Designing a minibinder against the flagellar protein FliT

How does a small protein hold on to a helical surface where hydrocarbon and charge lie side by side? That is the problem posed by this site on FliT from Paenibacillus, where leucines and aromatic rings sit among glutamates, lysines and arginine. Covering a nonpolar group is generally favorable, but taking water away from a charged one has a cost unless a polar partner replaces it.

Here is the target sequence: MTIQQILIKLTLLTDQMVDRLSEVTYEELESFTGERELLVQQLLVLQEKPTADEKEQIVSILSYDSLIKSRMEFFKNEASNFLEKQGAIKAQQVAYQTAYIPDSLFIDDRK

And here is the starting binder: SELESKQFSLFLVRLFIRPSEISLSLLQIAAETKDPKAVAKYFTPEDQAKLDAAKAQEAELEREIAAMQ

Structure prediction before any mutation:
């Protein structure tokens, strides 16, 4: 493959991810990362210098990085929040000694 | 389980780390140099700090998972 052919594939991959970014799953992000890695490795193996137009195309691909990384960071933070909540739930369960009925059950107006 | 939750968290931390490293490689190709100044425009000190923090999270999760096995 030529540099231009690789960059066309990278651009298409990036455009498709950005277009669906709010809907993608973590599995789709993993697949995207793998495909991108293979294409970038192909560029490195060629050891050819990109033209001015090809450099502009690389810059265009990179301009979407903050959006894509924010989505990956969202999943990373959600997992961390879940682990923190699990720890808090366990500590609270250990502290329980008796059954407790919340006051909200007695506030129900459908008397 | 706790083990499965930590393994999933580790997977997502790595999902954040790997793209950042791939982006740095792509930026170096575009710059035609490996000069840190050429990459700073598209990979800021804040981006580097987030990458470093994620690598620290990775190391901690690896220790915790190893301790559970």
């Amino acid at each position: 493959m030529t540099i231009q052919q690789i960059l066309i594939k990278l651009t298409l991959l990036t455009d498709q991810m950005v277009d669906r970014l709010s809907e993608v799953t973590y599995e789709e992000l993993e697949s995207f990362t793998g495909e991108r890695e293979l294409l970038v490795q192909q560029l490195l193996v060629l050891q050819e210098k990109p033209t001015a137009d090809e450099k502009e195309q690389i810059v265009s691909i990179l301009s979407y990085d903050s959006l894509i990384k924010s989505r990956m960071e969202f999943f990373k933070n959600e997992a961390s929040n879940f682990l923190e909540k699990q720890g808090a739930i366990k500590a609270q369960q250990v502290a329980y000694q008796t059954a407790y009925i919340p006051d909200s059950l007695f506030i129900d107006d459908r008397k | 389980s706790e083990l499965e939750s930590k393994q999933f968290s580790l997977f997502l931390v790595r999902l954040f780390i790997r793209p950042s490293e791939i982006s740095l490689s792509l930026l170096q190709i575009a710059a035609e140099t490996k000069d840190p100044k050429a990459v700073a425009k598209y990979f800021t000190p804040e981006d580097q700090a987030k990458l470093d923090a994620a690598k620290a999270q990775e190391a901690e999760l690896e220790r915790e998972i190893a301790a559970m096995q």

The binder lays its first helix along the helices of FliT, with a loop and its third helix also reaching the target. We compare each variant with the working design, meaning the best one so far, and every mutation is in the binder. All structures and outcomes here are computed predictions, not measurements, and real binding may differ.

Design 1. With lysine in place of Phe16, the variant shows poorer predicted binding. The original ring, on the binder's first helix, rests against Glu73 and Lys76 of the target. Lysine might seem a natural partner for that glutamate, but the variant cannot be placed reliably on FliT, which suggests that the ring's broad nonpolar face matters more.

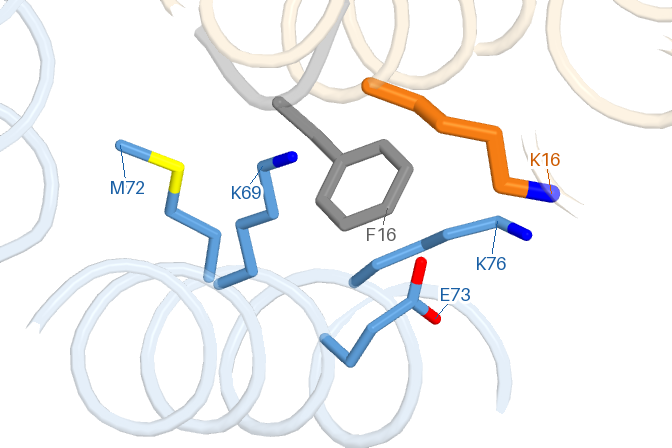
Lysine (orange) in place of Phe16 (gray), with target residues Lys69, Met72, Glu73 and Lys76 in blue. These views use one predicted model apiece and draw its polar contacts as dashes; the description keeps to bonds found in a majority of the models.

Design 2. For arginine in place of Ile22, the predicted outcome is a large loss in engagement of the target. Isoleucine lies against FliT's Arg36, Glu37 and Val40, and with arginine the binding arrangement becomes uncertain. A long, positive side chain may be hard to accommodate beside the target's own arginine, even with a glutamate nearby.

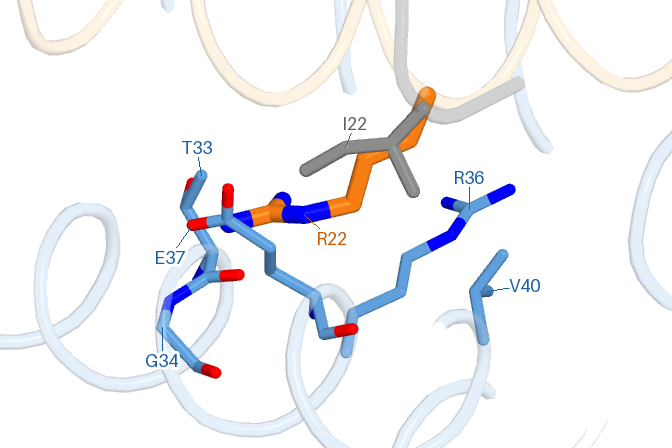
Arginine in place of Ile22, overlaid on the earlier design's pose, with target residues Thr33, Gly34, Arg36, Glu37 and Val40.

Design 3. Phenylalanine in place of Leu15 is predicted to be affinity-neutral. The ring keeps leucine's contacts with Leu29 and Glu30 of the target and also reaches Tyr26 and Met72. Elsewhere, binder Phe8 gains target Ala79, while binder Phe16 and Ile29 lose target Lys76 and Pro50, respectively. These shifts may cancel out, and leucine stays.

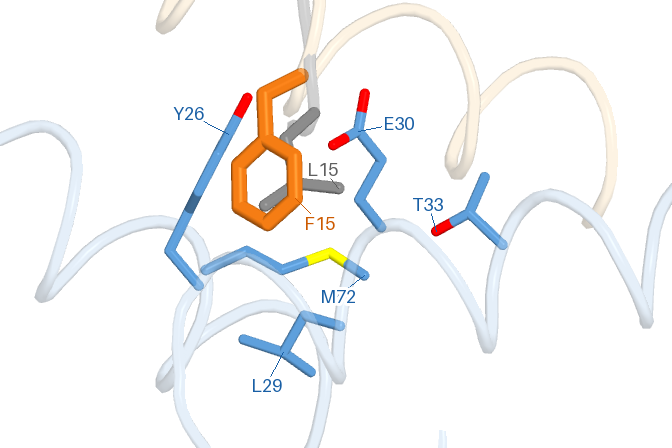
Phenylalanine in place of Leu15, with target residues Tyr26, Leu29, Glu30, Thr33 and Met72.

Design 4. The variant with tyrosine in place of Arg18 shows weaker modelled binding. The arginine leans on FliT's Thr33 and forms a salt bridge with its Glu37. A neutral tyrosine cannot supply that charge pairing, which is a plausible cause, although there is no dependable model of the new complex to inspect.

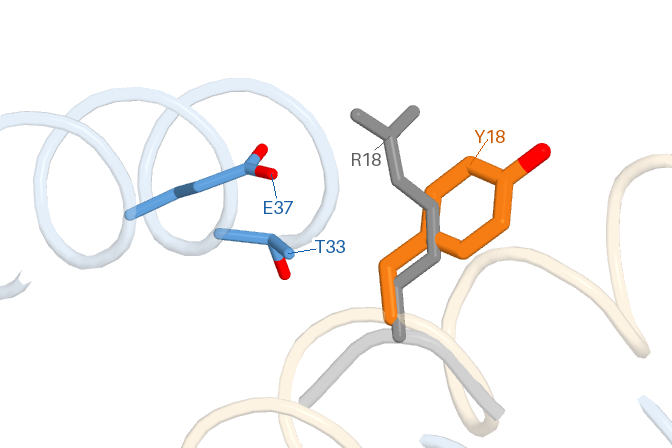
Tyrosine in place of Arg18, overlaid on the earlier design's pose, with target residues Thr33 and Glu37.

Design 5. With tyrosine in place of Phe8, the expected outcome is essentially no change in engagement. Either ring sits against the target's Tyr26, and the added hydroxyl finds no evident partner. A distant salt bridge appears between binder Glu32 and target Lys49 without a clear benefit, so the starting sequence remains our working design.

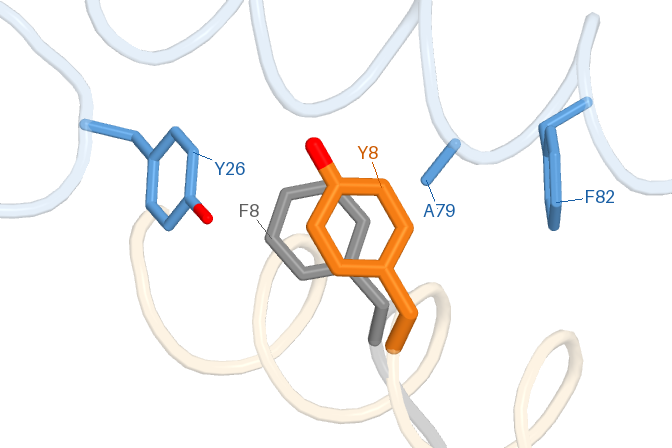
Tyrosine in place of Phe8, with target residues Tyr26, Ala79 and Phe82.

Design 6. Valine in place of Ile22 is computed to be affinity-enhancing. Valine is one carbon smaller, yet it meets the same Arg36, Glu37 and Val40 of FliT, so the contacts alone do not explain the gain. Perhaps the shorter branched side chain fits more comfortably. Val22 enters the working design.

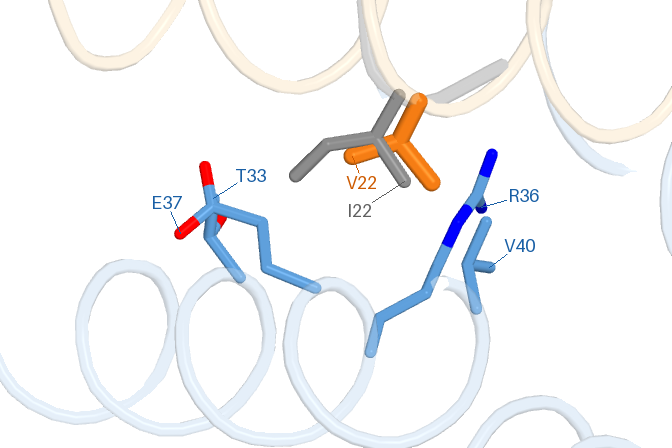
Valine in place of Ile22, with target residues Thr33, Arg36, Glu37 and Val40.

Design 7. Put leucine in place of Val13, and the variant shows much the same predicted binding. Valine rests on the target's Lys76, whereas leucine, though larger, only grazes Lys76 and Ala79. A salt bridge also forms between Asp47 on the binder's third helix and target Lys69, with no net advantage. We keep valine.

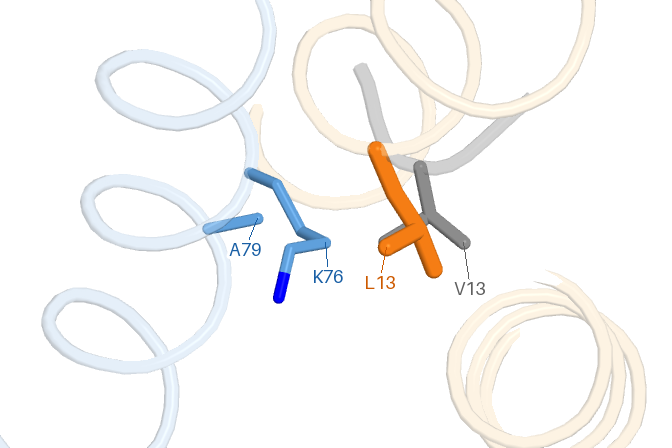
Leucine in place of Val13, with target residues Lys76 and Ala79.

Design 8. For leucine in place of Ser9, the predicted outcome is a large improvement in engagement. Serine, early in the first helix, hardly reaches FliT's Ala79 and Leu83. Leucine settles against both, as well as Lys76 and Ser80, and probably buries nonpolar surface that the small polar residue leaves uncovered. In addition, binder Lys6 meets target Leu83, and binder Asp47 pairs with target Lys69. Leu9 is carried forward with Val22.

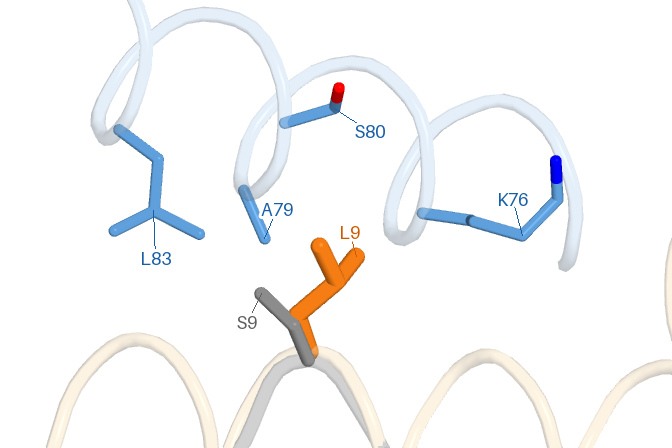
Leucine in place of Ser9, with target residues Lys76, Ala79, Ser80 and Leu83.

Design 9. Arginine in place of Val22 is predicted to be affinity-reducing. It keeps contact with the target's Glu37 and Val40 but loses Arg36, and binder Arg18 gives up a salt bridge to target Glu30. Arginine has now fared worse than both isoleucine and valine here, which suggests that this spot suits a compact, uncharged side chain. Val22 stays.

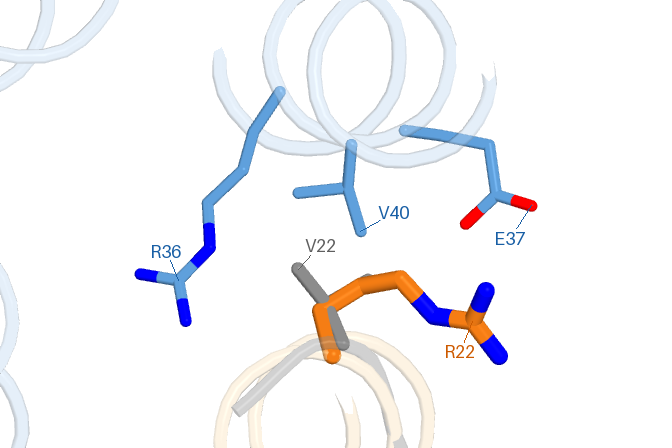
Arginine in place of Val22, with target residues Arg36, Glu37 and Val40.

Design 10. With isoleucine in place of Tyr42, the variant shows unchanged binding in the prediction. This residue sits in a binder loop, where tyrosine touches FliT's Val59 and isoleucine touches both Val59 and Leu62. The extra neighbor apparently adds little, and the mutation is set aside.

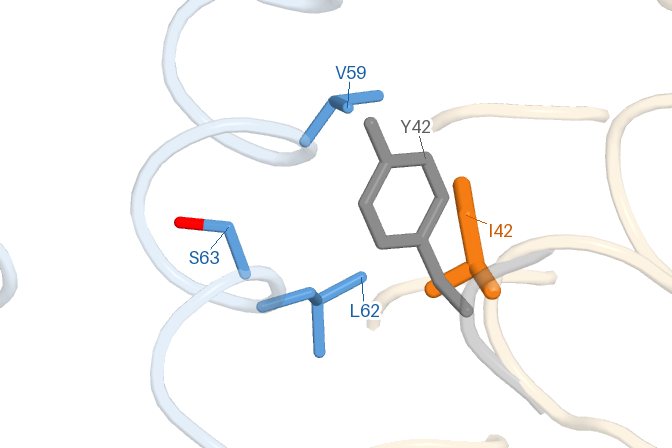
Isoleucine in place of Tyr42, with target residues Val59, Leu62 and Ser63.

Design 11. For glycine in place of Glu32, the computed outcome is no real change in engagement. In the working design, this loop glutamate only brushes the target's Lys49 and Lys55, so there seems little to lose when glycine makes no lasting contact. Meanwhile, target Lys69 trades its salt bridge with binder Asp47 for a hydrogen bond with binder Ser20. Glu32 is retained.

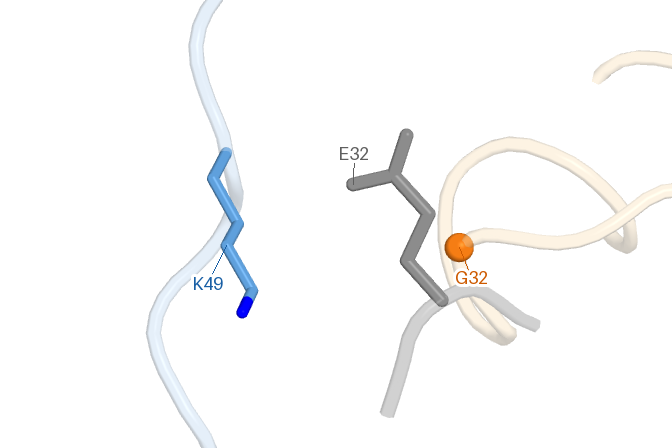
Glycine in place of Glu32, with target residue Lys49.

Design 12. Phenylalanine in place of Pro19 is predicted to be strongly affinity-enhancing. Proline, midway along the first helix, contacts FliT's Thr33 and Met72. The ring gives up Thr33, keeps Met72, and reaches Phe32, Arg36, Asp65, Ile68 and Lys69, while binder Leu26 picks up target Leu10. It likely fills a pocket lined by nonpolar residues and the carbon stems of charged ones. Removing proline, which cannot donate a backbone hydrogen bond, may also steady the helix, and this comparison cannot separate the two effects. Phe19 joins the working design.

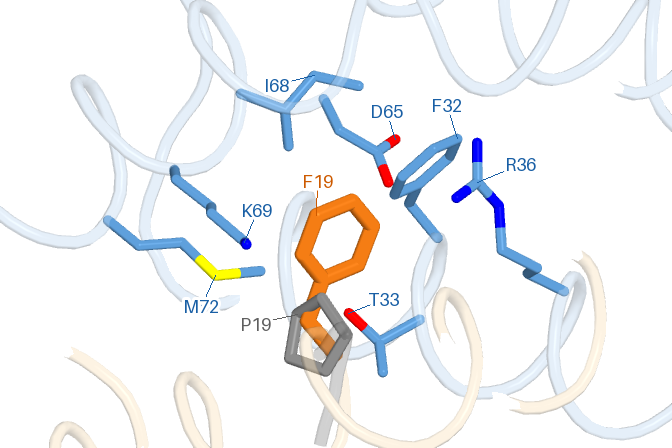
Phenylalanine in place of Pro19, with target residues Phe32, Thr33, Arg36, Asp65, Ile68, Lys69 and Met72.

Design 13. The variant with glycine in place of Ser5 shows about the same modelled binding. Near the beginning of the first helix, serine lies against the target's Phe82 and Leu83, while glycine only skims Leu83. Those serine contacts appear to contribute little, but the working design stays as it is.

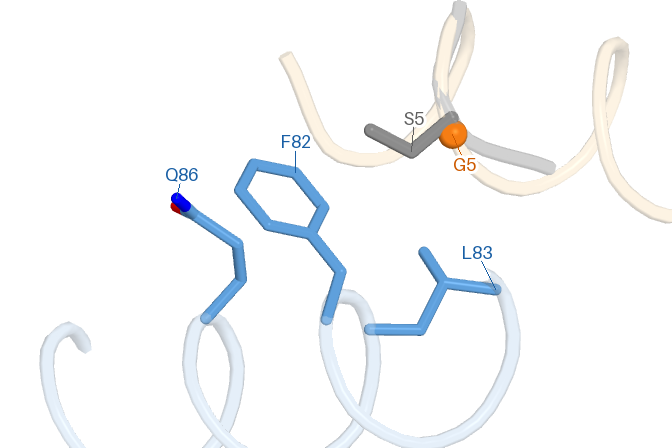
Glycine in place of Ser5, with target residues Phe82, Leu83 and Gln86.

Design 14. With tyrosine in place of Phe19, the predicted outcome for engagement is no appreciable change. Tyrosine keeps the ring's neighbors, adds FliT's Thr33, and forms hydrogen bonds with its Arg36 and Asp65. Those bonds may only repay the cost of stripping water from the hydroxyl. We continue with phenylalanine.

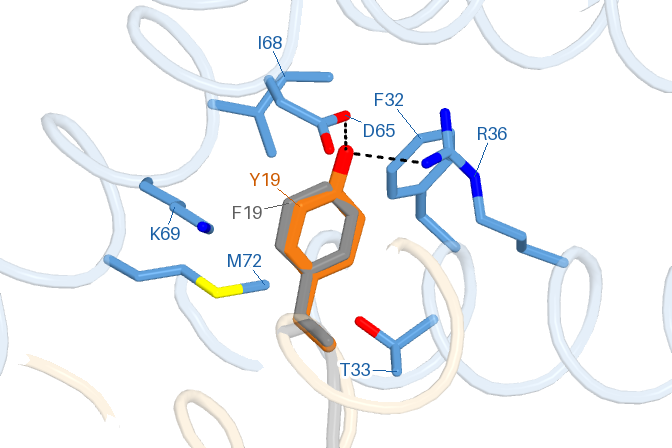
Tyrosine in place of Phe19, with target residues Phe32, Thr33, Arg36, Asp65, Ile68, Lys69 and Met72.

Design 15. Tryptophan in place of Phe43 is expected to be affinity-neutral. From this binder loop, either ring makes only glancing contact with the target's Lys69. The position seems too peripheral for extra bulk to matter, and Phe43 remains.

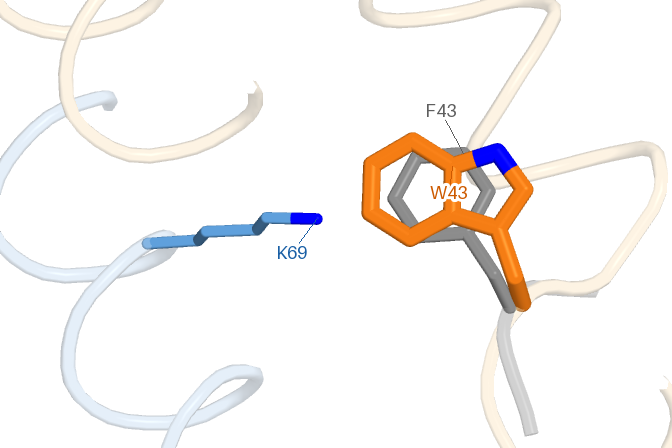
Tryptophan in place of Phe43, with target residue Lys69.

Design 16. With phenylalanine in place of Ser5, the variant shows essentially unchanged predicted binding. FliT's Phe82 and Leu83 look like good company for an aromatic ring, but serine already touches both and the ring finds no further partner. The mutation is not carried forward.

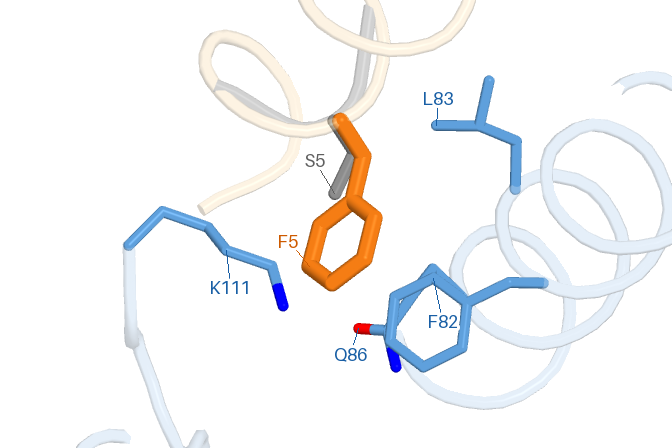
Phenylalanine in place of Ser5, with target residues Phe82, Leu83, Gln86 and Lys111.

Design 17. For glutamine in place of Val13, the modelled outcome is no net change in engagement. Valine now has only a light contact with target Lys76, whereas glutamine lies along that lysine and hydrogen-bonds to it. However, binder Lys50 loses its salt bridge to target Glu73, possibly offsetting the gain. Valine stays.

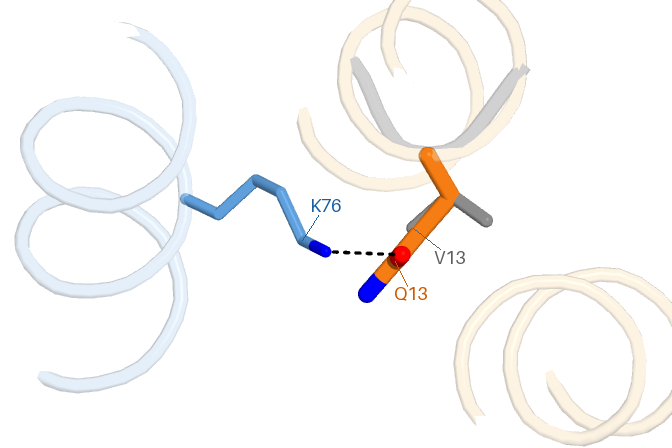
Glutamine in place of Val13, with target residue Lys76.

Design 18. Arginine in place of Leu12 is computed to be affinity-neutral. It meets the same Tyr26, Phe75 and Lys76 of FliT, perhaps using its carbon stem as a stand-in for leucine. Around it, target Tyr26 gains a backbone hydrogen bond with binder Phe11 and a contact with binder Leu15. In exchange, binder Phe8 loses target Tyr26 and Ala79, and binder Leu9 loses target Leu83. We keep Leu12.

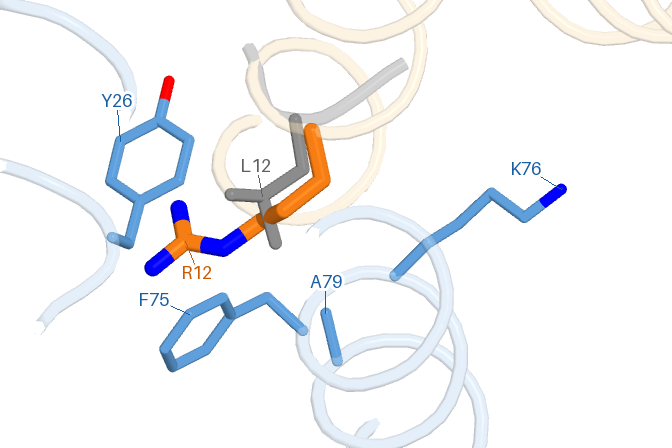
Arginine in place of Leu12, with target residues Tyr26, Phe75, Lys76 and Ala79.

Design 19. The variant with tyrosine in place of Ser5 shows no clear difference in predicted binding. Tyrosine adds the target's Ala79 to the existing contacts with Phe82 and Leu83. Since glycine, serine and both aromatic residues fare alike, side-chain size seems to matter little here, and serine stays.

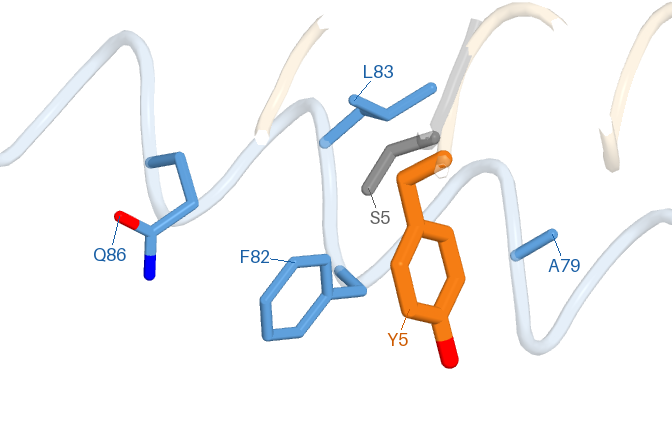
Tyrosine in place of Ser5, with target residues Ala79, Phe82, Leu83 and Gln86.

The best overall is design 12, which is predicted to bind far better than the starting binder. It carries leucine in place of Ser9, phenylalanine in place of Pro19 and valine in place of Ile22.

Here is its sequence: SELESKQFLLFLVRLFIRFSEVSLSLLQIAAETKDPKAVAKYFTPEDQAKLDAAKAQEAELEREIAAMQ

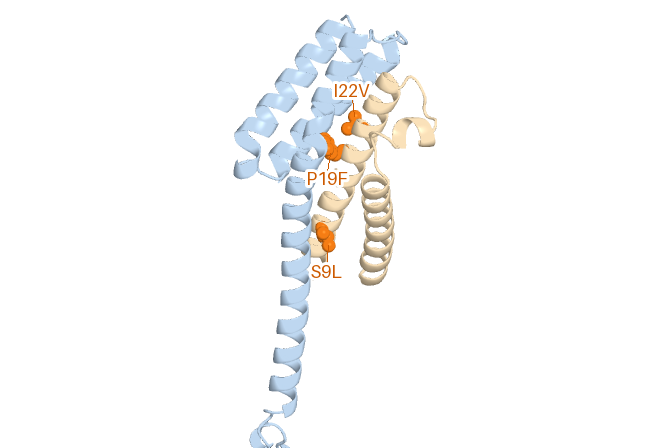
The whole final complex, with the target in pale blue, the binder in pale orange, and the changed side chains Leu9, Phe19 and Val22 as orange spheres.

So what does FliT want from a binder? The predictions favor a long helix with nonpolar side chains sized to each spot. Binder position 19 suits an aromatic ring, phenylalanine or tyrosine, reaching toward the target's Phe32, Ile68 and Met72. Position 9 suits leucine over the target's Ala79 and Leu83, and position 22 suits a compact valine beside its Arg36 and Val40. The predictions also favor keeping the ring of Phe16 and the positive charge of Arg18, which pairs with FliT's Glu30 and Glu37. Binder Ser23 and Leu26 add hydrogen bonds and nonpolar contact, respectively, though neither is varied here.

The choices to avoid, on these predictions, are lysine at 16, tyrosine at 18, arginine at 22, serine at 9 and proline at 19. The mutations tried at positions 5, 8, 12, 13 and 15 and in the loops make little difference, even when they add a contact or a hydrogen bond. The largest predicted gains come where a larger nonpolar side chain on the binding helix reaches target surface that the smaller residue leaves uncovered.